The target is a DNA-binding protein from Verrucomicrobiota.

Target sequence: MKLPLLAFVAVLSLATARAETPTYTAADAAKHVGETATVTDKVEGAYQAKGGNIFLNMGGTHPNAPFTAFIPSTSAEKFPDFKKMEGATISVTGKITAHKDKAEIVVRDPEQLTVKDAAADKGEGEKTEPNKTEEASPSPAAP

Starting minibinder sequence: MTVERLVNELVDESYLKYRMTIEEDEEIYEMGKELLDEMKREGELTPEEFRKRFLEMRARFVKKYLQ

Predicted complex (target, then binder):
Amino acid sequence: MKLPLLAFVAVLSLATARAETPTYTAADAAKHVGETATVTDKVEGAYQAKGGNIFLNMGGTHPNAPFTAFIPSTSAEKFPDFKKMEGATISVTGKITAHKDKAEIVVRDPEQLTVKDAAADKGEGEKTEPNKTEEASPSPAAP
Amino acid sequence: MTVERLVNELVDESYLKYRMTIEEDEEIYEMGKELLDEMKREGELTPEEFRKRFLEMRARFVKKYLQ
Repeated sequence: MKLPLLAFVAVLSLATARAETPTYTAADAAKHVGETATVTDKVEGAYQAKGGNIFLNMGGTHPNAPFTAFIPSTSAEKFPDFKKMEGATISVTGKITAHKDKAEIVVRDPEQLTVKDAAADKGEGEKTEPNKTEEASPSPAAP
Repeated sequence: MTVERLVNELVDESYLKYRMTIEEDEEIYEMGKELLDEMKREGELTPEEFRKRFLEMRARFVKKYLQ
């Protein structure tokens, strides 16, 4: 039963040799189906289906999101905080596949996801009006 | 390993293999759960038999939509 130490070493070496995976936006991902890459964009919706499969729609809202990070239900226990990703900018690394006319990455390992811009403003620092906007010059006439 | 975990594995695999919609994903899950309950009542619940019957059910479902 003690097999293939060689295989493990080789895999580790490959990981080091590929330090630079390309990075795309969610809208761009469909042009790169078949590549192993990182897709970085805002999560516009985080949904868990009845069976436990998790869908992180990125770069757009359902049903028009151009890219989805799919977490199989059998891996969902590793992502107990997936709802916190809604509204955040995340990076998803893996093989870009086609799913109908959209792009998708299957995420089974938390190392495939990195939160780049957590919901720092999802705290309660924001009271319904974005007081800190650079567009504050236009003044809050709208609401 | 419980057959309930097998339901999840088969549903995950089905979603990916057939590029299912979220709606189809949930429907296949519900059908798998119903099959599980039926087989529990029959006393015929083994992973191999469940997989066989699940795949037969899935084939009919897929044929209905791909056909």

All structures here, and all judgments of whether a swap helps, harms or preserves binding, are computed rather than measured.

## Trial 1: position 7

The starting design is the first template, and p.Val7Phe alters its helix 1. Of the two, the variant is the better predicted binder, and it becomes the template. Neither valine nor the larger phenylalanine touches the target consistently, so the contacts do not explain the gain.

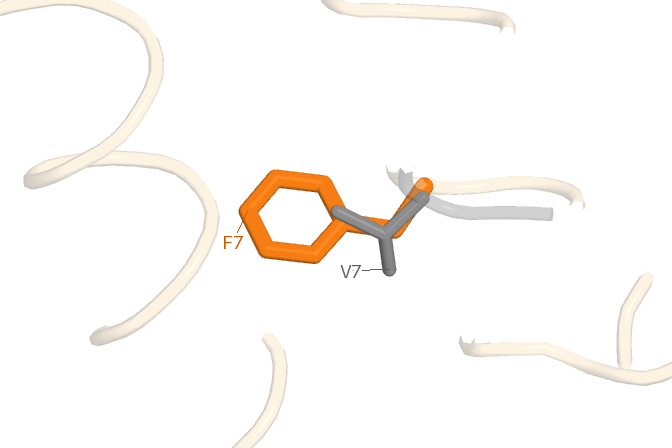
Close-up of p.Val7Phe, with the old side chain gray and the new one orange; target residues, blue in close-ups, are too distant to appear here. Dashes in these pictures mark polar contacts in a single prediction; some don't hold up in repeat predictions, and the text doesn't count them.

## Trial 2: position 16

Under p.Leu16Gln, in helix 1, the interface is predicted to become far weaker. Leu16 rests against the target's Phe70 and Val106, whereas glutamine keeps only Phe70. A polar amide is probably a poor substitute for hydrocarbon on this nonpolar patch. The template keeps leucine.

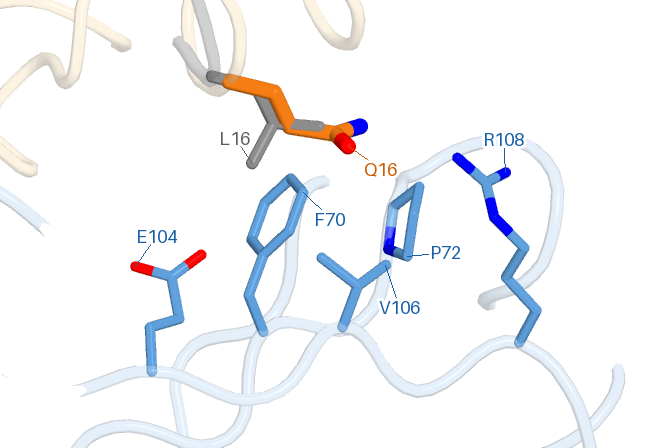
The p.Leu16Gln swap beside target Phe70, Pro72, Glu104, Val106 and Arg108.

## Trial 3: positions 16 and 23

Modeling suggests that, with p.Leu16Ala in helix 1 and p.Glu23Gln in helix 2, the binder loses much of its affinity. The variant cannot be placed reliably on the target. Alanine lacks the bulk that met target Phe70 and Val106, while glutamine neutralizes the carboxylate that hydrogen-bonded to target His62. Either could be responsible, and neither is kept.

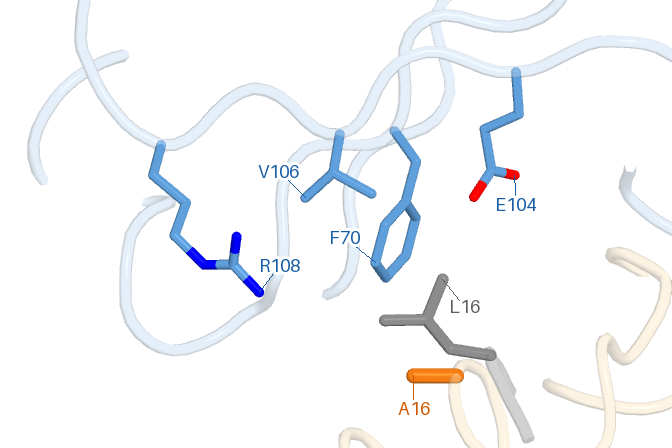
The p.Leu16Ala swap with target Phe70, Glu104, Val106 and Arg108.

## Trial 4: positions 12 and 25

Between the template and a variant carrying p.Asp12Met and p.Asp25Gln, the template is by far the better predicted binder and stays. In helix 1, Asp12 lies against target Pro72 and Ser73 and hydrogen-bonds to the backbone and side chains of Ser73 and Thr74. In helix 2, Asp25 hydrogen-bonds to target Asn53 and touches Phe55. Both replacements are longer and uncharged, but their effects cannot be separated, and the variant's placement is too uncertain to assign new contacts.

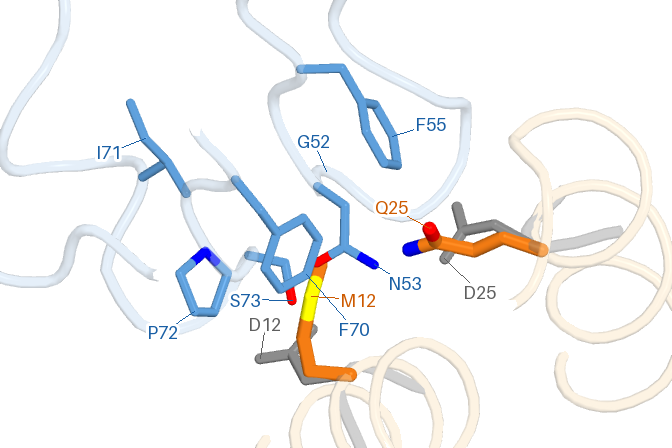
The p.Asp12Met and p.Asp25Gln variant laid onto the earlier design's pose, near target Asn53, Phe55, Phe70, Pro72 and Ser73.

## Trial 5: position 29

With p.Tyr29Phe, in helix 2, the interface is expected to weaken. Both rings lie against the target's Lys50 and Gly51, so removing the hydroxyl costs no evident local contact. Elsewhere, binder Arg5 leaves target Thr74, although its connection to the swap is unclear. Tyrosine stays.

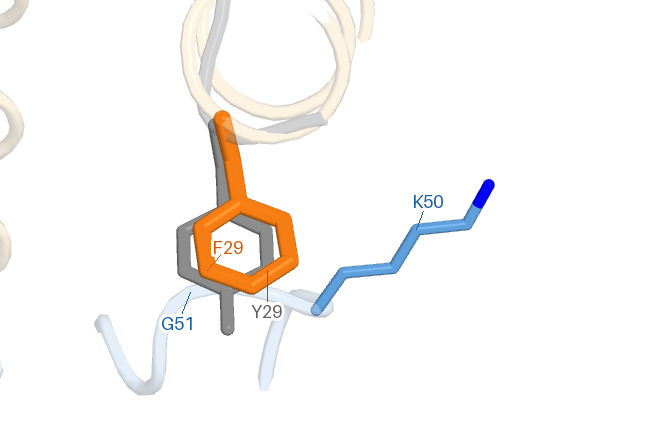
The p.Tyr29Phe swap beside target Lys50 and Gly51.

## Trial 6: positions 5 and 20

Upon p.Arg5Tyr in helix 1 and p.Met20Ile in the following loop, modeled affinity falls sharply. Tyr5 still touches target Thr74, and Ile20 retains the backbone hydrogen bond to target His99, but binder Arg19 loses its backbone bond to target Lys100. Isoleucine, which branches close to the backbone, may distort the loop, though the tyrosine could also be responsible. Both swaps are dropped.

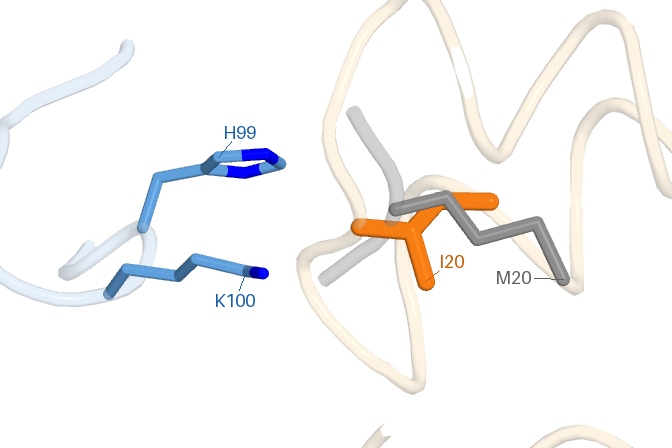
The p.Met20Ile swap with target His99 and Lys100.

## Trial 7: position 15

Of the template and its helix 1 variant p.Tyr15Val, the template is predicted to bind far better and is retained. Tyr15 fits among target Phe55, Phe70, His99 and Glu104 and hydrogen-bonds to Glu104, while valine reaches only Phe70. Binder Ile22 gains contact with target Ala49, but Arg5 leaves target Thr74, and the binder's loop loses its backbone bonds to target His99 and Lys100. The large ring thus appears both to fill a pocket and to position its neighbors.

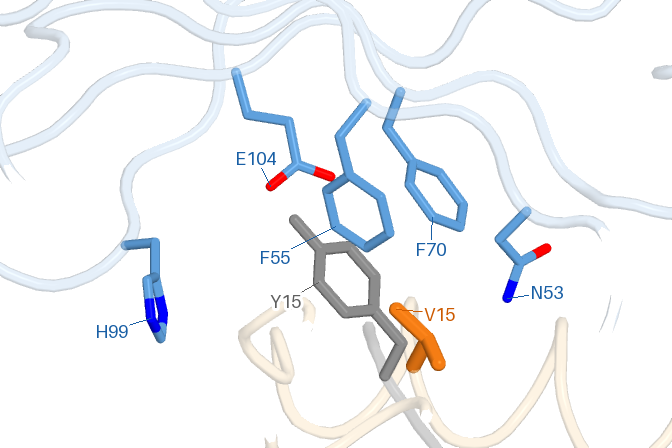
The p.Tyr15Val swap among target Asn53, Phe55, Phe70, His99 and Glu104.

## Trial 8: position 26

Under p.Glu26Lys, in helix 2, the computed interface becomes far weaker. Glu26 lies along target Tyr47, Ala49 and Lys50, hydrogen-bonding to Tyr47 and the Lys50 backbone. With lysine, no dependable bound arrangement emerges. The likely reason is that a hydrogen-bond acceptor has become a positively charged donor beside another lysine. The swap is discarded.

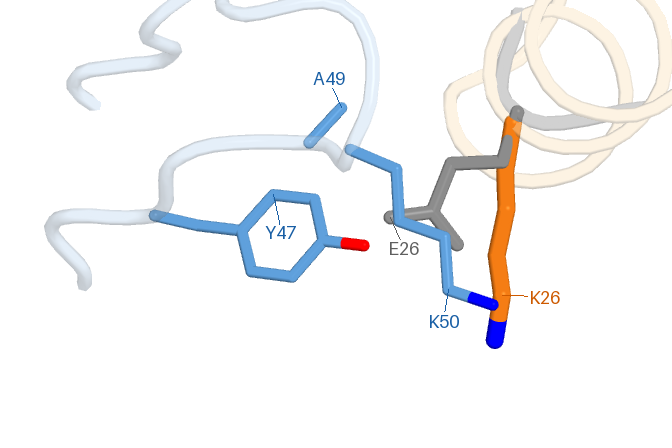
The p.Glu26Lys swap with target Tyr47, Ala49 and Lys50.

## Trial 9: position 22

Modeling suggests that, upon p.Ile22Val in helix 2, the binder roughly retains its affinity. Isoleucine touches target Tyr47, Phe55 and His62; valine, one carbon smaller, gives up His62. Nonpolar contact with Tyr47 and Phe55 therefore seems sufficient here. The template is unchanged.

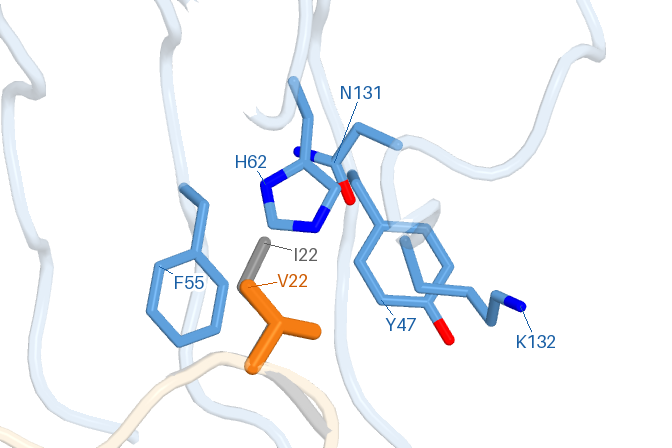
The p.Ile22Val swap, with the old binder laid onto the new pose, near target Tyr47, Phe55 and His62.

## Trial 10: position 26

Between the template and the p.Glu26Gln variant, the prediction strongly favors the template, which stays. Glutamine has nearly the shape of glutamate, yet it only grazes target Ala49 and Lys50, and the hydrogen bonds to Tyr47 and the Lys50 backbone disappear. This suggests that the site depends on the charged carboxylate itself.

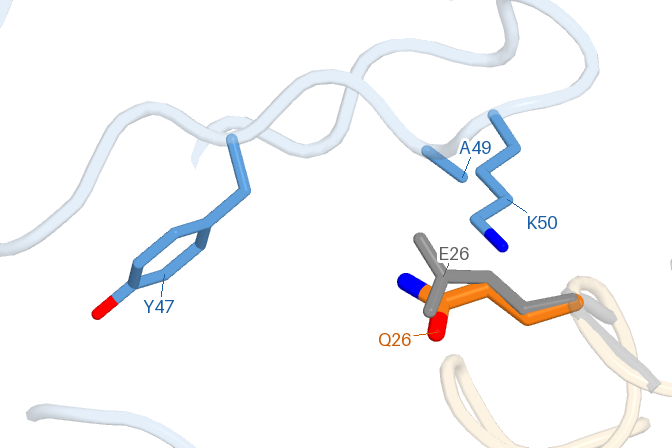
The p.Glu26Gln swap beside target Tyr47, Ala49 and Lys50.

## Trial 11: positions 8 and 20

Under p.Asn8Lys in helix 1 and p.Met20Leu in the loop, the interface is predicted to strengthen, and both swaps enter the template. Asn8 only brushes target Gly51, Ser73 and Thr74, and Lys8 is similarly marginal at Ser73 and Thr74. Leu20 preserves the backbone bond to target His99, while binder Leu16 loses contact with target Val106. These contacts do not account for the gain, and neither swap can be credited alone.

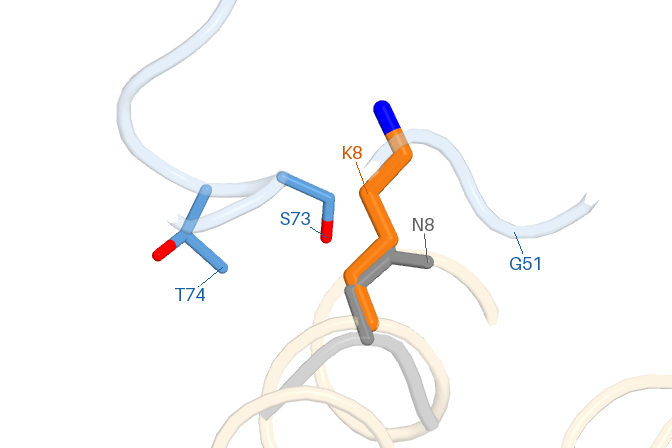
The p.Asn8Lys swap with target Gly51, Ser73 and Thr74.

## Trial 12: position 29

When p.Tyr29Phe is made in the new template, modeled affinity stays about the same. Either ring again covers target Lys50 and Gly51. Since this swap was unfavorable in trial 5, its effect may depend on the surrounding sequence. The template keeps tyrosine.

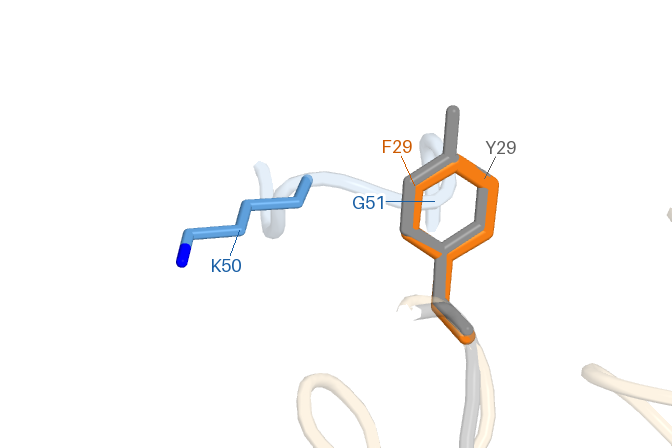
The p.Tyr29Phe swap near target Lys50 and Gly51.

## Trial 13: positions 15 and 26

Of the template and a variant combining p.Tyr15Arg with p.Glu26Gln, the template is much the better predicted binder and remains. The variant has no trustworthy placement. Arginine removes the aromatic side chain that met target Phe55 and Phe70 and here hydrogen-bonded to His99 and Glu104. Glutamine removes the carboxylate facing target Tyr47 and Lys50. Because p.Glu26Gln was very damaging alone, the pair reveals little about arginine.

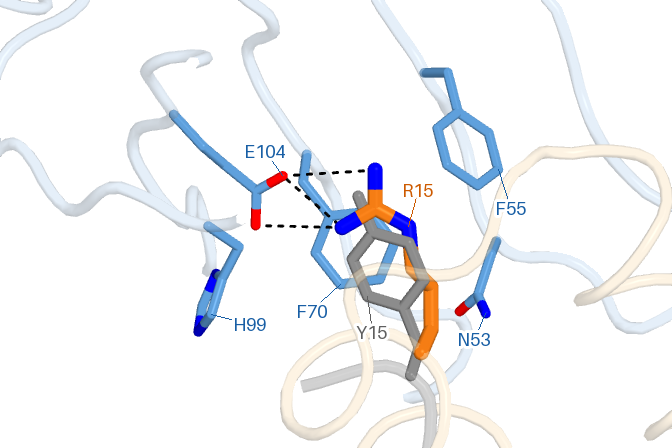
The p.Tyr15Arg swap among target Asn53, Phe55, Phe70, His99 and Glu104.

## Trial 14: position 16

With p.Leu16Lys, the interface is expected to become weaker. Lysine maintains leucine's contact with target Phe70, plausibly through its long hydrocarbon stem, but brings a positive charge close to target Arg108. Repulsion there probably contributes to the loss, and leucine stays.

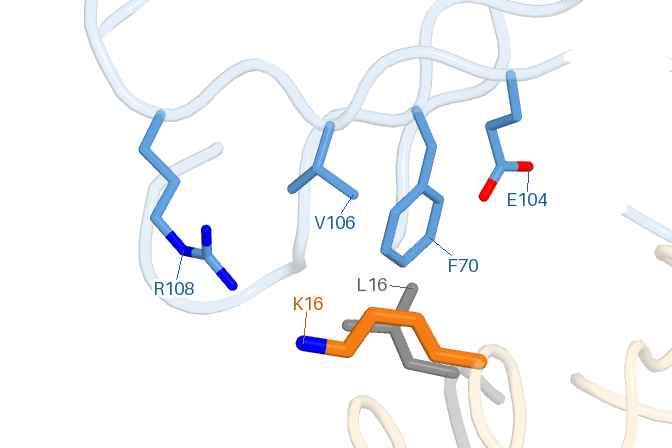
The p.Leu16Lys swap with target Phe70, Glu104, Val106 and Arg108.

## Trial 15: position 26

Modeling indicates that, upon p.Glu26Val, the binder loses affinity. Valine cannot form glutamate's hydrogen bonds and only skims target Tyr47 and Ala49, while binder Glu30 stops resting against target Lys50. The missing carboxylate is again the likely cause, although the contacts do not show why valine costs less than glutamine did. Glutamate is retained.

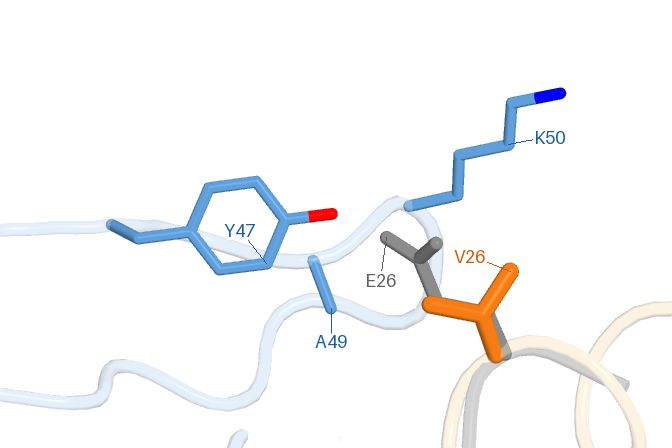
The p.Glu26Val swap near target Tyr47, Ala49 and Lys50.

## Trial 16: positions 16 and 25

Set against a variant with p.Leu16Phe and p.Asp25Glu, the template is predicted to bind far better and is kept. Phe16 holds target Phe70 and adds Val106, whereas Glu25 preserves the hydrogen bond to target Asn53 but leaves Phe55. Both side chains grow, so crowding is possible at either site, but the contacts do not explain so large a loss.

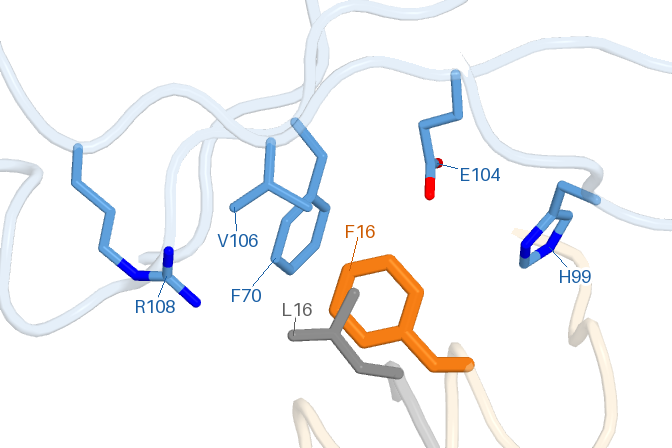
The p.Leu16Phe swap among target Phe70, His99, Glu104, Val106 and Arg108.

## Trial 17: position 12

Under p.Asp12Ile, the computed interface becomes stronger, and the variant becomes the template. Aspartate's hydrogen bonds to target Ser73 and Thr74 give way to packing against Phe70, Pro72 and Thr74. Binder Lys8 also settles onto target Thr74, although Arg19 loses its backbone bond to target Lys100. A carboxylate must shed water to enter an interface, and its hydrogen bonds here may be worth less than covering nonpolar surface.

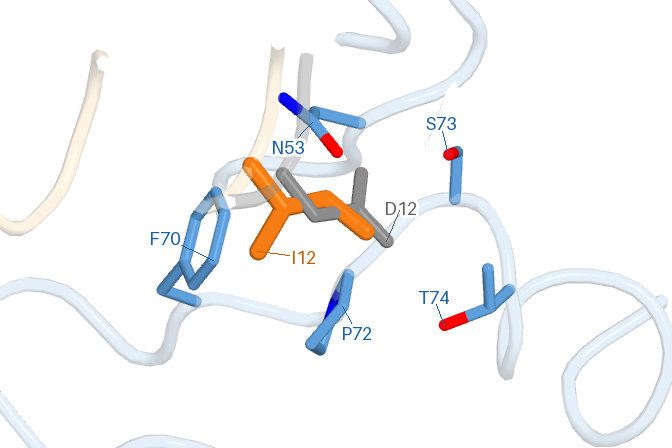
The p.Asp12Ile swap with target Asn53, Phe70, Pro72, Ser73 and Thr74.

## Trial 18: position 25

Upon p.Asp25Ser, the binder roughly retains its modeled affinity. The smaller serine loses the hydrogen bond to target Asn53 and scarcely reaches Phe55, while binder Arg19 regains its backbone bond to target Lys100. Either aspartate's contacts contribute little or the restored bond compensates. The template keeps aspartate.

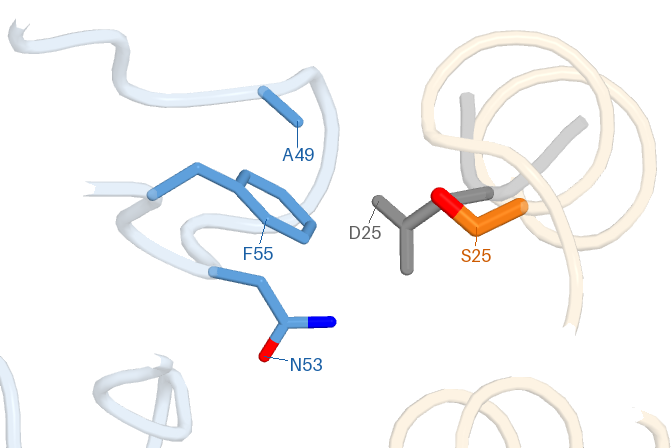
The p.Asp25Ser swap beside target Ala49, Asn53 and Phe55.

## Trial 19: position 23

Of the template and the p.Glu23Met variant, the template is by far the better predicted binder and stays. Glu23 hydrogen-bonds to target His62, a role for which methionine is poorly suited, and the variant cannot be positioned with confidence. That bond may be important, or the negative charge may stabilize the beginning of helix 2.

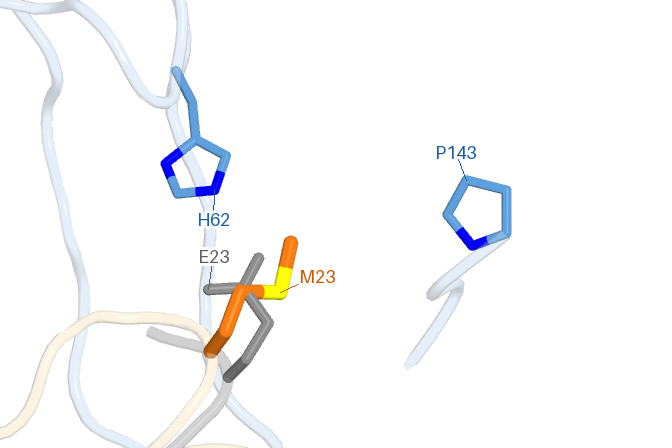
The p.Glu23Met swap with target His62 and Pro143.

## What the predictions favor

The best design carries p.Val7Phe, p.Asn8Lys, p.Asp12Ile and p.Met20Leu. It is predicted to bind far better than the starting design, through a confidently modeled interface.

Final sequence: MTVERLFKELVIESYLKYRLTIEEDEEIYEMGKELLDEMKREGELTPEEFRKRFLEMRARFVKKYLQ

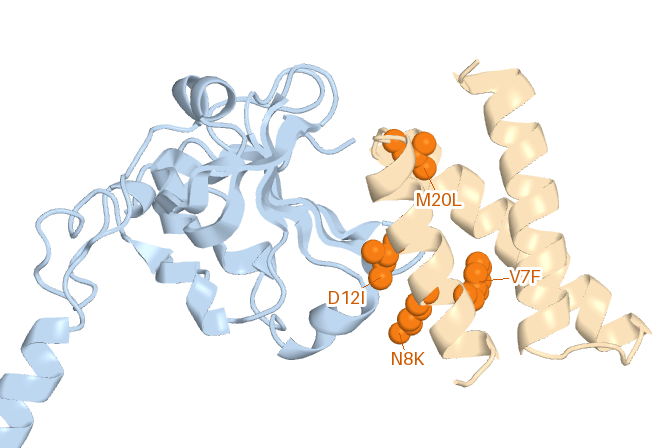
The whole final complex, with the target pale blue, the binder pale orange and the side chains that differ from the start as orange spheres.

On helix 1, the predictions favor a largely nonpolar face around target Phe70: isoleucine at 12, leucine at 16, and tyrosine at 15, whose hydroxyl also bonds to target Glu104. They disfavor shrinking position 15 to valine and placing an amide or positive charge at 16. The binder's loop holds target His99 through the backbone of Arg19 and Leu20. Binder Phe7 and the pairing of Lys8 with Leu20 are favored for reasons the contacts leave open.

On helix 2, the clearest preference is for glutamate at 26, facing target Tyr47 and Lys50, and at 23, facing target His62. Position 22 accepts isoleucine or valine against target Tyr47 and Phe55. Position 25 accepts aspartate or serine; longer residues there appear only in unfavorable pairs, so their own cost is unknown. Tyrosine is the safer ring at 29, and binder Glu30, never varied, forms a salt bridge with target Lys50. Above all, the predictions favor keeping the carboxylates at 23 and 26, where every replacement tried lowers expected binding.